# Design review of a minibinder against flavin prenyltransferase UbiX

The target was the flavin prenyltransferase UbiX.

Target sequence: MGRFLVCVTGASGSVYGKRTIEALLAAGHEVHAVFSTWGRRVFETETGLDVESWLDGIGFPAGRLYAPDDLASRPSSGSWRLDGTVVVPCSMSTVGAIASGATTNLVHRAAAVALKEGRRLVLAPRETPLSLVDLRNLTRLAEAGAAILPASPGFYHKPASIDDLVDFVAGKILDRLGADSGGGSDGLFERWDGDPSGRPAPRNA

Starting binder sequence: SSDLSDEEMKERAKEELKRLMAQLRKNMPGASRDYKKDYFNEQIAQKFPKFSAEEIQEMVEEFLREND

The two are predicted to dock like this:
């Protein structure tokens, strides 16, 4: 049982953020969330879901969704202990802001707090191709202690669906956060869907 | 009237993009196109809450094509 912050920004791949929140909740963790303004719009466009309605539907507790401009909220404080922070998907402007120390929204601030306090920070960038400047920024963040975990699922396990690809990346995120996936090593499979065909082999944590 | 037409709102957003580009060129002359795209999408979404994601994406891509 841990406390985690999931930040969703405006890179394509909102389903990775959606699945990460769902997986952490299903595993019984305390989950907090912030969506950047553009990240919320991309999420709603890509998934067809209203963020608040979707969160209510999965049992996300009230008071744990933060506005991206609320720099006085708990995620901005180093004294508020988190076991991990993930930015999924992570846009290149978010990467650049964190790498330069700019803290213009709560996502940037929370990432800065994680790095400053030596807590786990996972960044799941989604962009292709990456420019040299993007790569340099990602290098700086890796040197500062962030885990760079691109939203780049593998295909060698013969996925049967987009959900299988999303599960692969979400599972890697939970592993890197040090989050127990619930129900033992394979809890995601039993709680996520009723279609086991083509699903990846269970991960070894 | 306080209600702007869709075209008037888009014109104001294009003016804001020009301002943001000038600021970005001054403060971050090495910013990648990816950084600029993401940053402009974020800023326009914040300042013009009535635009859809599709409208913002189209406007920002057009602006970058013409000005980057």
């Amino acid at each position: 049982m841990g406390r985690f912050l999931v930040c969703v920004t405006g890179a394509s791949g909102s389903v990775y953020g959606k699945r990460t929140i769902e997986a952490l909740l299903a595993a019984g963790h305390e989950v907090h969330a912030v969506f950047s303004t553009w990240g919320r719009r991309v999420f709603e466009t890509e998934t067809g879901l209203d963020v608040e309605s979707w969160l209510d539907g999965i049992g996300f507790p009230a008071g744990r969704l933060y506005a991206p401009d609320d720099l006085a909220s708990r995620p901005s404080s180093g004294s508020w202990r988190l076991d991990g922070t993930v930015v999924v998907p992570c846009s290149m402007s978010t990467v650049g802001a964190i790498a330069s120390g700019a803290t213009t929204n709560l996502v940037h601030r929370a990432a800065a707090v994680a790095l400053k306090e030596g807590r786990r920070l996972v960044l799941a960038p989604r962009e292709t191709p990456l420019s040299l400047v993007d790569l340099r920024n990602l290098t700086r963040l890796a040197e500062a202690g962030a885990a760079i975990l691109p939203a780049s699922p593998g295909f060698y396990h013969k996925p049967a669906s987009i959900d299988d690809l999303v599960d692969f990346v979400a599972g890697k995120i939970l592993d890197r956060l040090g989050a127990d996936s619930g129900g033992g090593s394979d809890g995601l499979f039993e709680r996520w869907d009723g279609d086991p065909s083509g699903r990846p082999a269970p991960r070894n944590a | 009237s306080s209600d702007l037409s869709d075209e008037e709102m888009k014109e104001r957003a294009k003016e804001e993009l020009k301002r943001l580009m000038a600021q970005l060129r001054k403060n971050m002359p090495g910013a990648s196109r990816d950084y600029k795209k993401d940053y402009f999408n974020e800023q326009i979404a914040q300042k013009f809450p009535k635009f859809s994601a599709e409208e913002i994406q189209e406007m920002v891509e057009e602006f970058l094509r013409e000005n980057d």

Every structure and binding outcome described here was predicted by computation, and none was measured.

## Y35H and F51L

The first mutant combined Y35H, in the binder's second helix, with F51L, in the loop after it, and was computed to be strongly unfavorable relative to the starting design. Y35 had rested against target S93 and G96, while F51 had used its backbone to hydrogen-bond to target R41. The mutant could not be placed reliably on UbiX, leaving no new contacts to inspect.

Both changes replaced a large aromatic side chain with a smaller one. Leucine can make the same backbone bond as phenylalanine, so any harm at position 51 may have come through the shape of the loop, but the two changes could not be separated. The starting design remained the current lead.

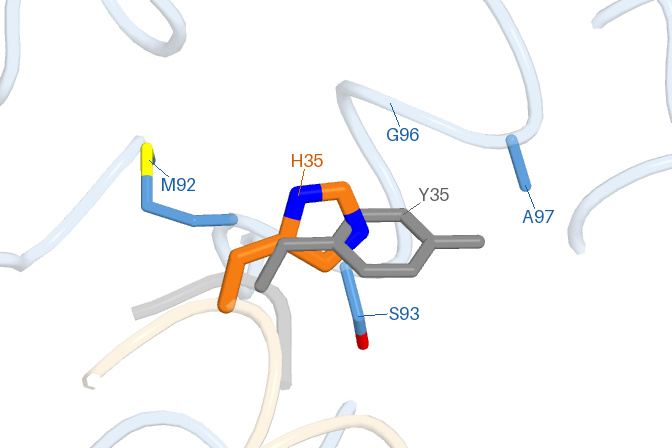
Y35H is shown near target M92, S93, G96 and A97, with the old side chain in gray, the new one in orange and the target residues in blue. Dashes in these pictures mark polar contacts in a single prediction; only those that persist from model to model count as bonds in the text.

## D34L and A53E

Pairing D34L in the second helix with A53E in the third was also computed to be unfavorable by a wide margin. Binder D34 had lain against target M92, E127 and D134, and binder A53 against target W38 and T45. No dependable binding geometry emerged for the mutant. Leucine removed a negative charge from an acidic neighborhood but may have been too bulky there, and glutamate may have been a poor neighbor for the tryptophan ring. Either could have caused the loss, and neither was kept.

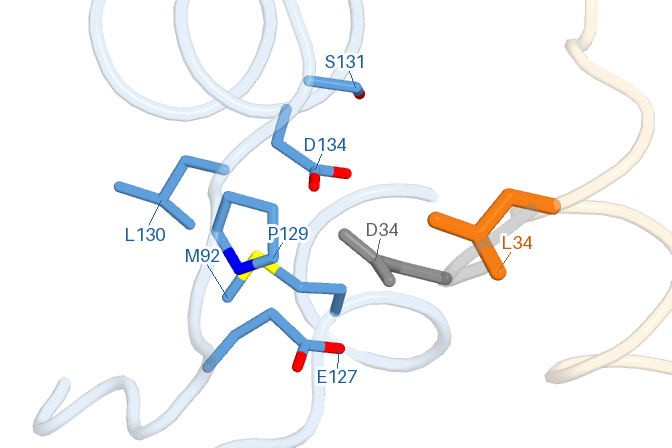
D34L is shown among target M92, E127, P129, L130, S131 and D134.

## D38A and I56M

The mutant carrying D38A in the second helix and I56M in the third was computed to be highly unfavorable. Binder D38 had sat against target S91, M92 and S93, hydrogen-bonding to the backbone of M92 and S93, and binder I56 had touched target W38. With both replaced, the prediction no longer settled on a trustworthy complex.

A carboxylate is well suited to accepting hydrogen bonds from backbone amides exposed near the start of a helix, which alanine's methyl group cannot do. Losing that anchor was a plausible cause, although the more flexible methionine could have contributed.

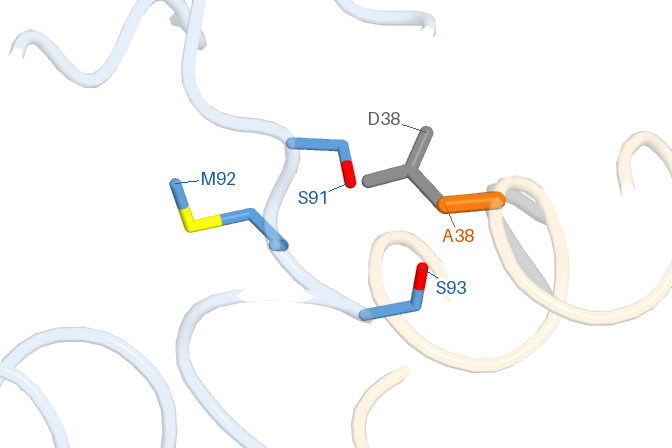
D38A is shown by target S91, M92 and S93, with the mutant laid onto the earlier design's pose.

## E42Y

On its own, E42Y in the second helix was computed to be strongly unfavorable. The binder's glutamate had hydrogen-bonded to target S36 and to the backbone of target T37 and W38, while also leaning on W38. The tyrosine mutant had no convincing placement on the target.

Here the loss could be assigned to a single position. The site probably called for a slim acceptor able to reach backbone amides, and a bulky ring with one neutral hydroxyl was a poor substitute for a carboxylate.

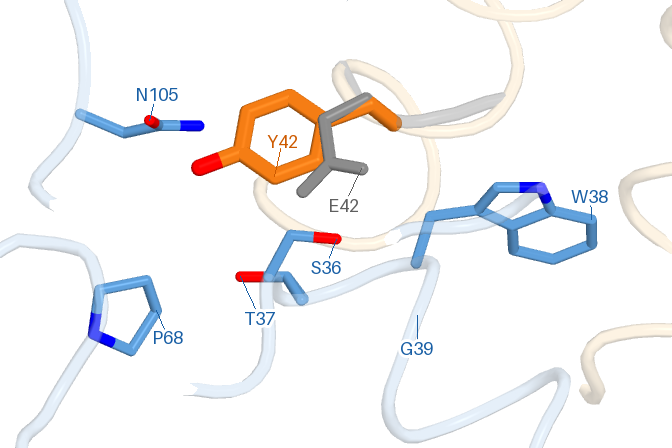
E42Y is shown near target S36, T37, W38 and G39, with the mutant superimposed on the earlier design's pose.

## N41E and E42K

Changing adjacent second-helix residues with N41E and E42K was computed to be very unfavorable. Binder N41 had touched target W38, next to the hydrogen bonds made by binder E42, and again the mutant's position on UbiX was too uncertain to interpret. Lysine donates hydrogen bonds where glutamate accepts them, so it was unlikely to suit the backbone of target T37 and W38. A glutamate one position earlier did not rescue the design and may have carried its own cost.

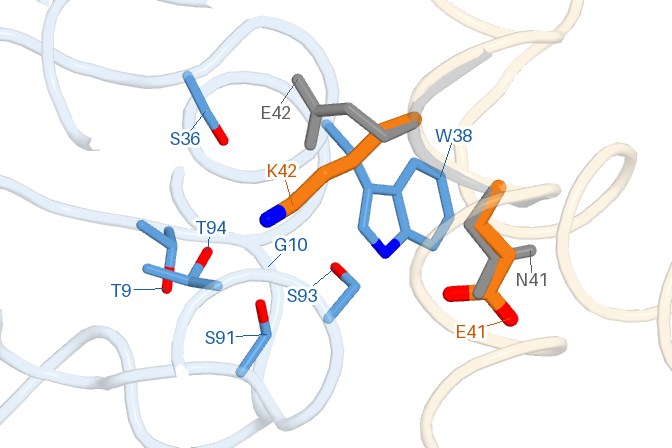
E42K and N41E are shown near target S36, W38, S91 and S93, with the mutant laid onto the earlier design's pose.

## Q46L

Q46L, late in the second helix, was computed to be unfavorable, though less severely than the preceding mutants. Glutamine had contacted target T37, and leucine did the same, while binder E42 gained a contact with that threonine. These contacts did not explain the decline. One possibility was that a polar amide suited the surroundings of the threonine better than a purely hydrophobic group. The starting design was still the current lead.

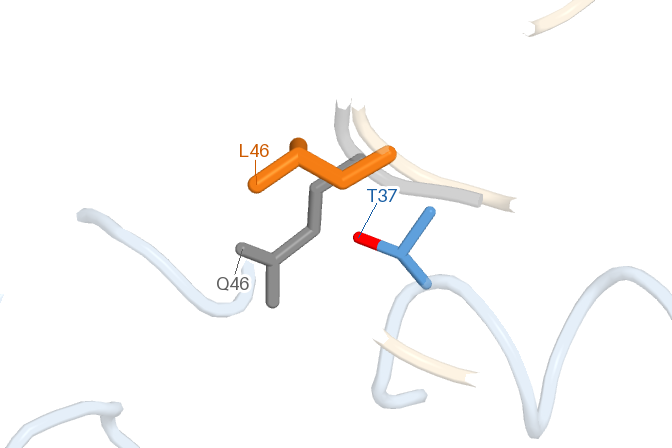
Q46L is shown beside target T37.

## D34A

The single change D34A was computed to be favorable. Aspartate had held its negative charge close to target E127 and D134. Alanine kept the contacts with target M92 and E127, gave up the one with D134 and removed the like-charge pairing. Elsewhere, binder E42 came into contact with target T37.

Relief of electrostatic repulsion was the likeliest explanation. The earlier D34L mutant had also removed this charge, which suggested that its trouble lay in leucine's size or in the accompanying A53E. The D34A mutant became the current lead.

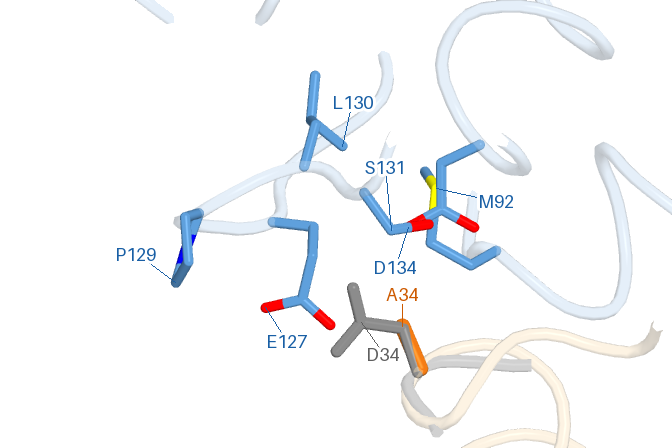
D34A is shown among target M92, E127, P129, L130, S131 and D134.

## Y35H and A53V

Added to the current lead, Y35H and A53V were together computed to be favorable. Histidine preserved tyrosine's contacts with target S93 and G96 and also reached M92. In the third helix, binder A53 had been touching only target W38, whereas valine met W38, R41 and T45. The backbone hydrogen bond from binder A45 to target R41 was lost.

Valine's extra methyl groups may have filled space beside the tryptophan, and the smaller ring at position 35 may have fitted more closely, but neither change could be credited alone. The result did show that Y35H could be tolerated, casting suspicion on F51L in the first mutant. Both changes were carried forward with D34A.

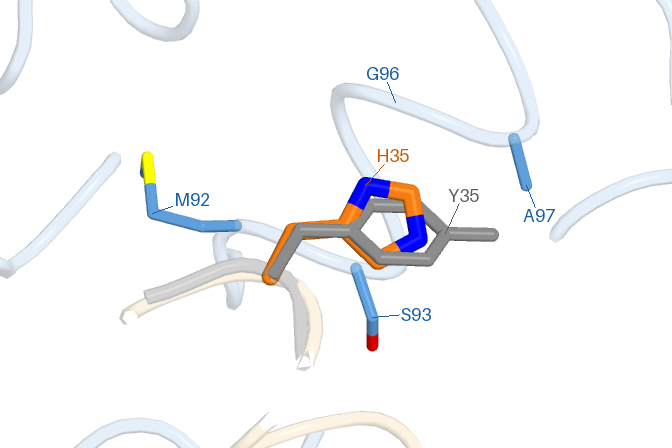
Y35H is shown against target M92, S93, G96 and A97.

## I56L

The conservative third-helix change I56L was computed to be unfavorable. Both isoleucine and leucine lay against target W38, so the contacts offered no clear cause. The two residues have the same size but branch at different carbons, and isoleucine's shape may have fitted better against the ring or within the binder's own core. The current lead kept I56.

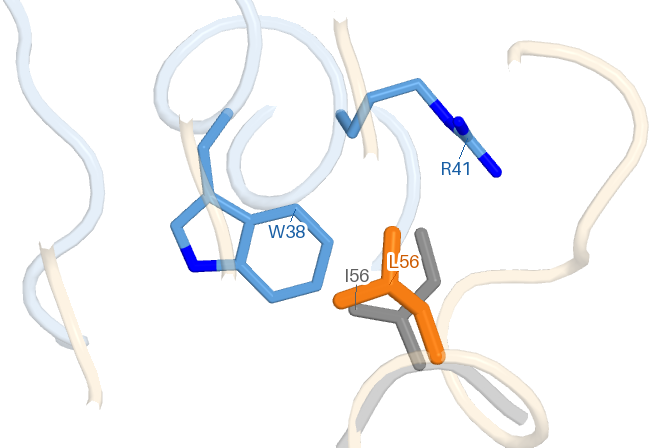
I56L is shown next to target W38 and R41.

## G30A and H35T

Together, G30A in the loop before the second helix and H35T within that helix were computed to be strongly unfavorable. Binder residue 30 only grazed target V133, whether glycine or alanine. Threonine at position 35 held on to target S93 but lost M92 and G96, and binder E42 lost its close packing against target S36 and T37.

Threonine was probably too short to span the surface that a ring had covered, and its branching near the backbone is less suited to a helix. Replacing glycine could also have strained the loop. Both changes were dropped.

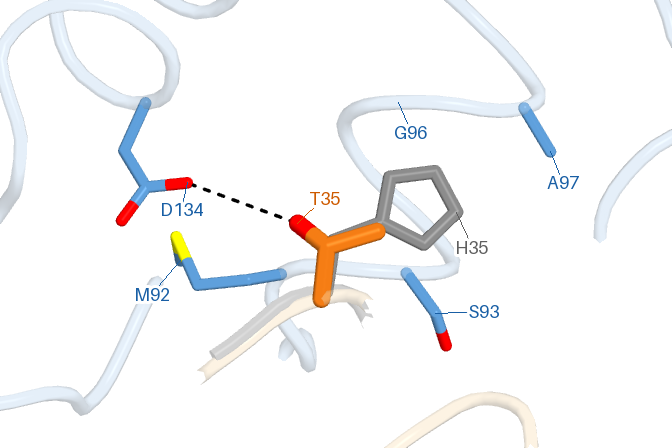
H35T is shown with target M92, S93, G96, A97 and D134.

## A45G and E54K

A45G in the second helix, combined with E54K in the third, was computed to be heavily unfavorable. Binder A45 had contacted target W38, and glycine exchanged that contact for a backbone hydrogen bond to target R41. Binder E54 had just brushed target T45, while lysine found no lasting partner.

The effects spread along the interface. Binder P49 gained a backbone hydrogen bond to target R41 and binder V53 met target V42, but binder K37 came near the like charge of target R126. Binder E42 also lost its contact and hydrogen bond with target S36, along with its bond to the T37 backbone. This pattern suggested that the binder had shifted at the expense of its glutamate anchor, perhaps because glycine loosened the helix, although the charge reversal could not be excluded.

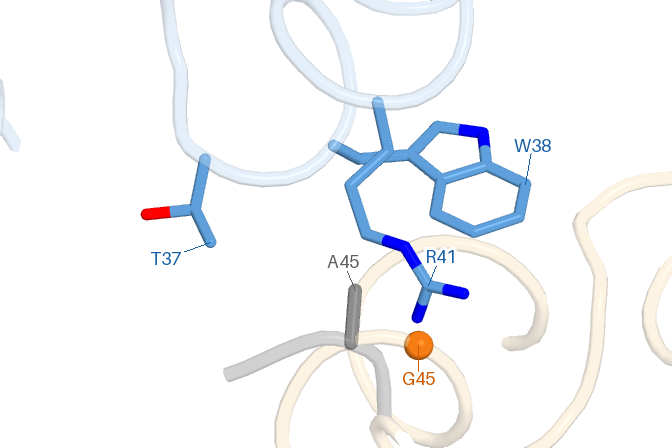
A45G is shown near target T37, W38 and R41.

## M28F and K37R

The combination of M28F, in the loop before the second helix, and K37R, in the helix itself, was computed to be favorable. Methionine had made only glancing contact with target G96, A97 and S100, whereas phenylalanine settled against target A97 and A102. Arginine maintained lysine's salt bridge to target E127, and binder D38 no longer sat close to the like charge of that glutamate.

A rigid aromatic ring plausibly covered the small alanine side chains better than a flexible methionine, and arginine may have offered better salt-bridge geometry. Their separate contributions were unknown, and both entered the current lead.

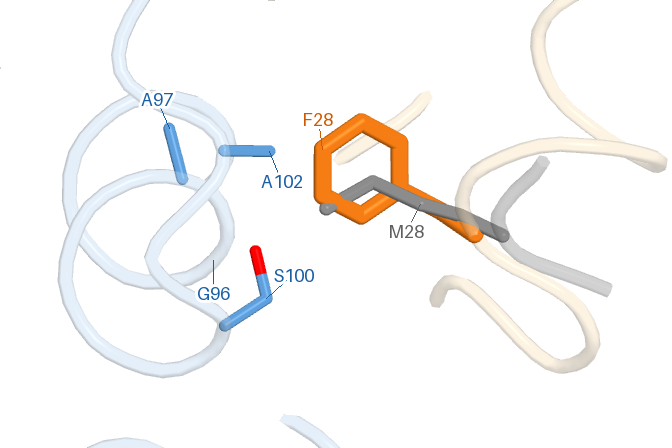
M28F is shown by target G96, A97, S100 and A102.

## F48Y and E61A

F48Y, in the loop after the second helix, and E61A, in the third helix, were jointly computed to be about neutral. Neither position made persistent contact with UbiX before or after the change, which was consistent with the lack of effect. The current lead was retained.

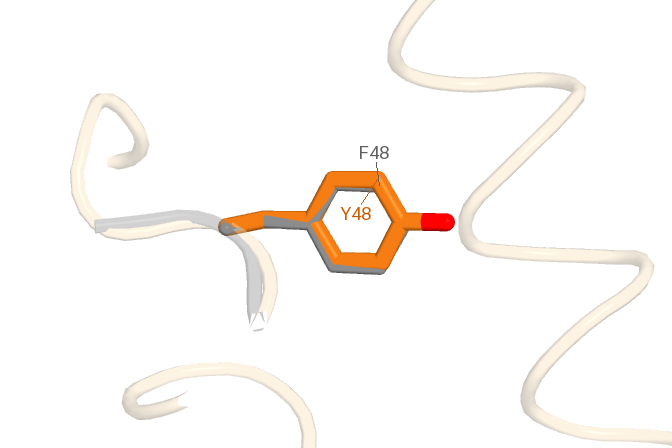
F48Y is shown with no target residue close enough to be drawn.

## R12A

In the first helix, R12A was computed to be essentially neutral. Neither arginine nor alanine engaged the target in a sustained way, and alanine's preference for helices probably helped preserve the fold. The change was not adopted.

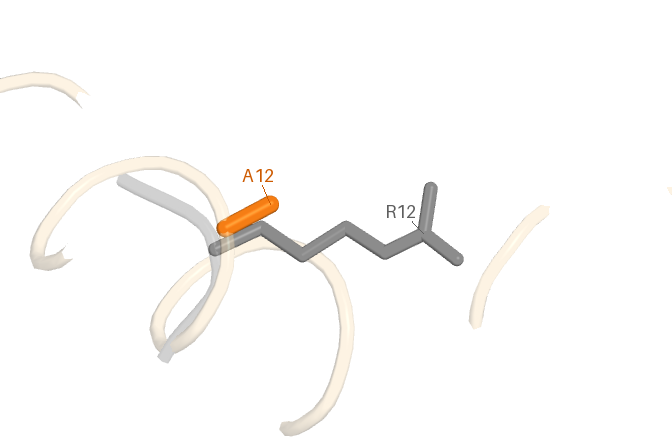
R12A is shown without target residues, none being near enough to draw.

## F28T and H35L

Replacing two rings through F28T and H35L was computed to be unfavorable. Threonine at binder position 28 lost the contacts with target A97 and A102 and formed no stable substitute. Leucine at position 35 still met target M92 and S93 but no longer reached G96. Reduced coverage of this part of UbiX was a reasonable explanation, though the cost could not be divided between the changes. F28 and H35 stayed in the current lead.

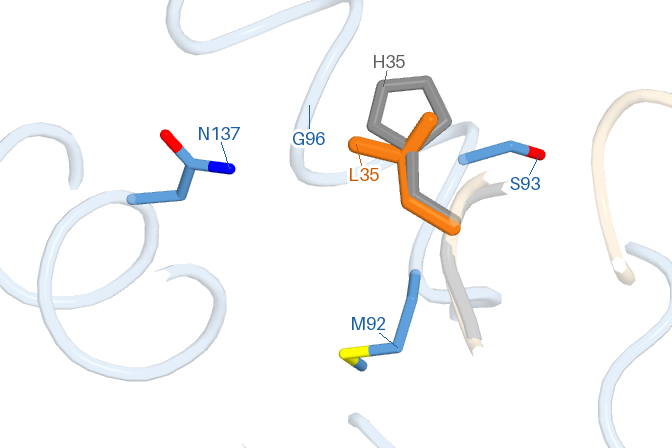
H35L is shown with target M92, S93, G96 and N137.

## F48Y

Tested alone, F48Y was computed to be roughly neutral. The loop residue had no consistent contact with the target as either phenylalanine or tyrosine, so the added hydroxyl apparently had little to offer. This also made it unlikely that F48Y and E61A had concealed large opposing effects. The current lead was unchanged.

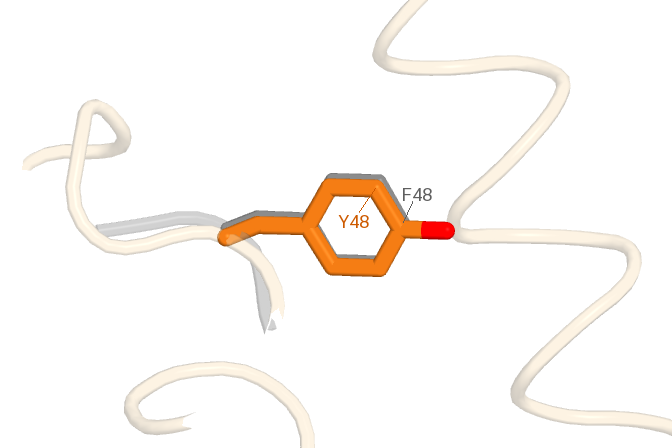
F48Y is shown alone, with no target residue within drawing distance.

## The final design

The best design carried M28F, D34A, Y35H, K37R and A53V. It was computed to be far more favorable than the starting design, and its interface was predicted with confidence.

Final binder sequence: SSDLSDEEMKERAKEELKRLMAQLRKNFPGASRAHKRDYFNEQIAQKFPKFSVEEIQEMVEEFLREND

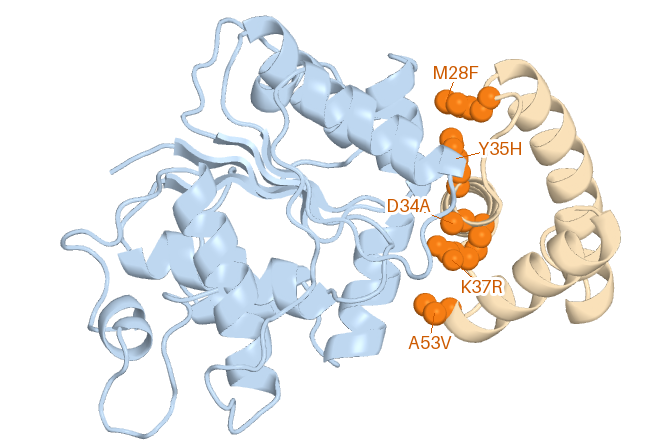
The whole final complex is shown with the target in pale blue, the binder in pale orange and the side chains that differ from the start as orange spheres.

## What the predictions favored against UbiX

The predictions favored acidic anchors on the binder's second helix: D38 against the backbone of target M92 and S93, and E42 against target S36 and the backbone of T37 and W38. Every mutant that replaced either fared far worse, although only position 42 was tested alone. Target W38 was surrounded by binder N41, E42, A45, V53, I56 and Q57, with isoleucine preferred to leucine at position 56. Nearby, glutamine was preferred to leucine at binder position 46, and the backbone of binder F51 bonded to target R41.

Facing the acidic target residues E127 and D134, the favored arrangement was a small, uncharged residue at binder position 34, a positive one at 37 and a hydrogen bond from S32. Rings at binder positions 28 and 35 appeared to suit the target surface from M92 to A102.

The clearest things to avoid, for predicted binding, were a negative charge at binder position 34, tyrosine at 42 and leucine at 46 or 56. Evidence from paired changes also argued, less directly, against removing D38, reversing the charge at 42, placing glycine at 45 or giving up the rings at 28, 35 and 51. The changes tried at binder positions 12, 48 and 61, off the interface, brought no computed gain.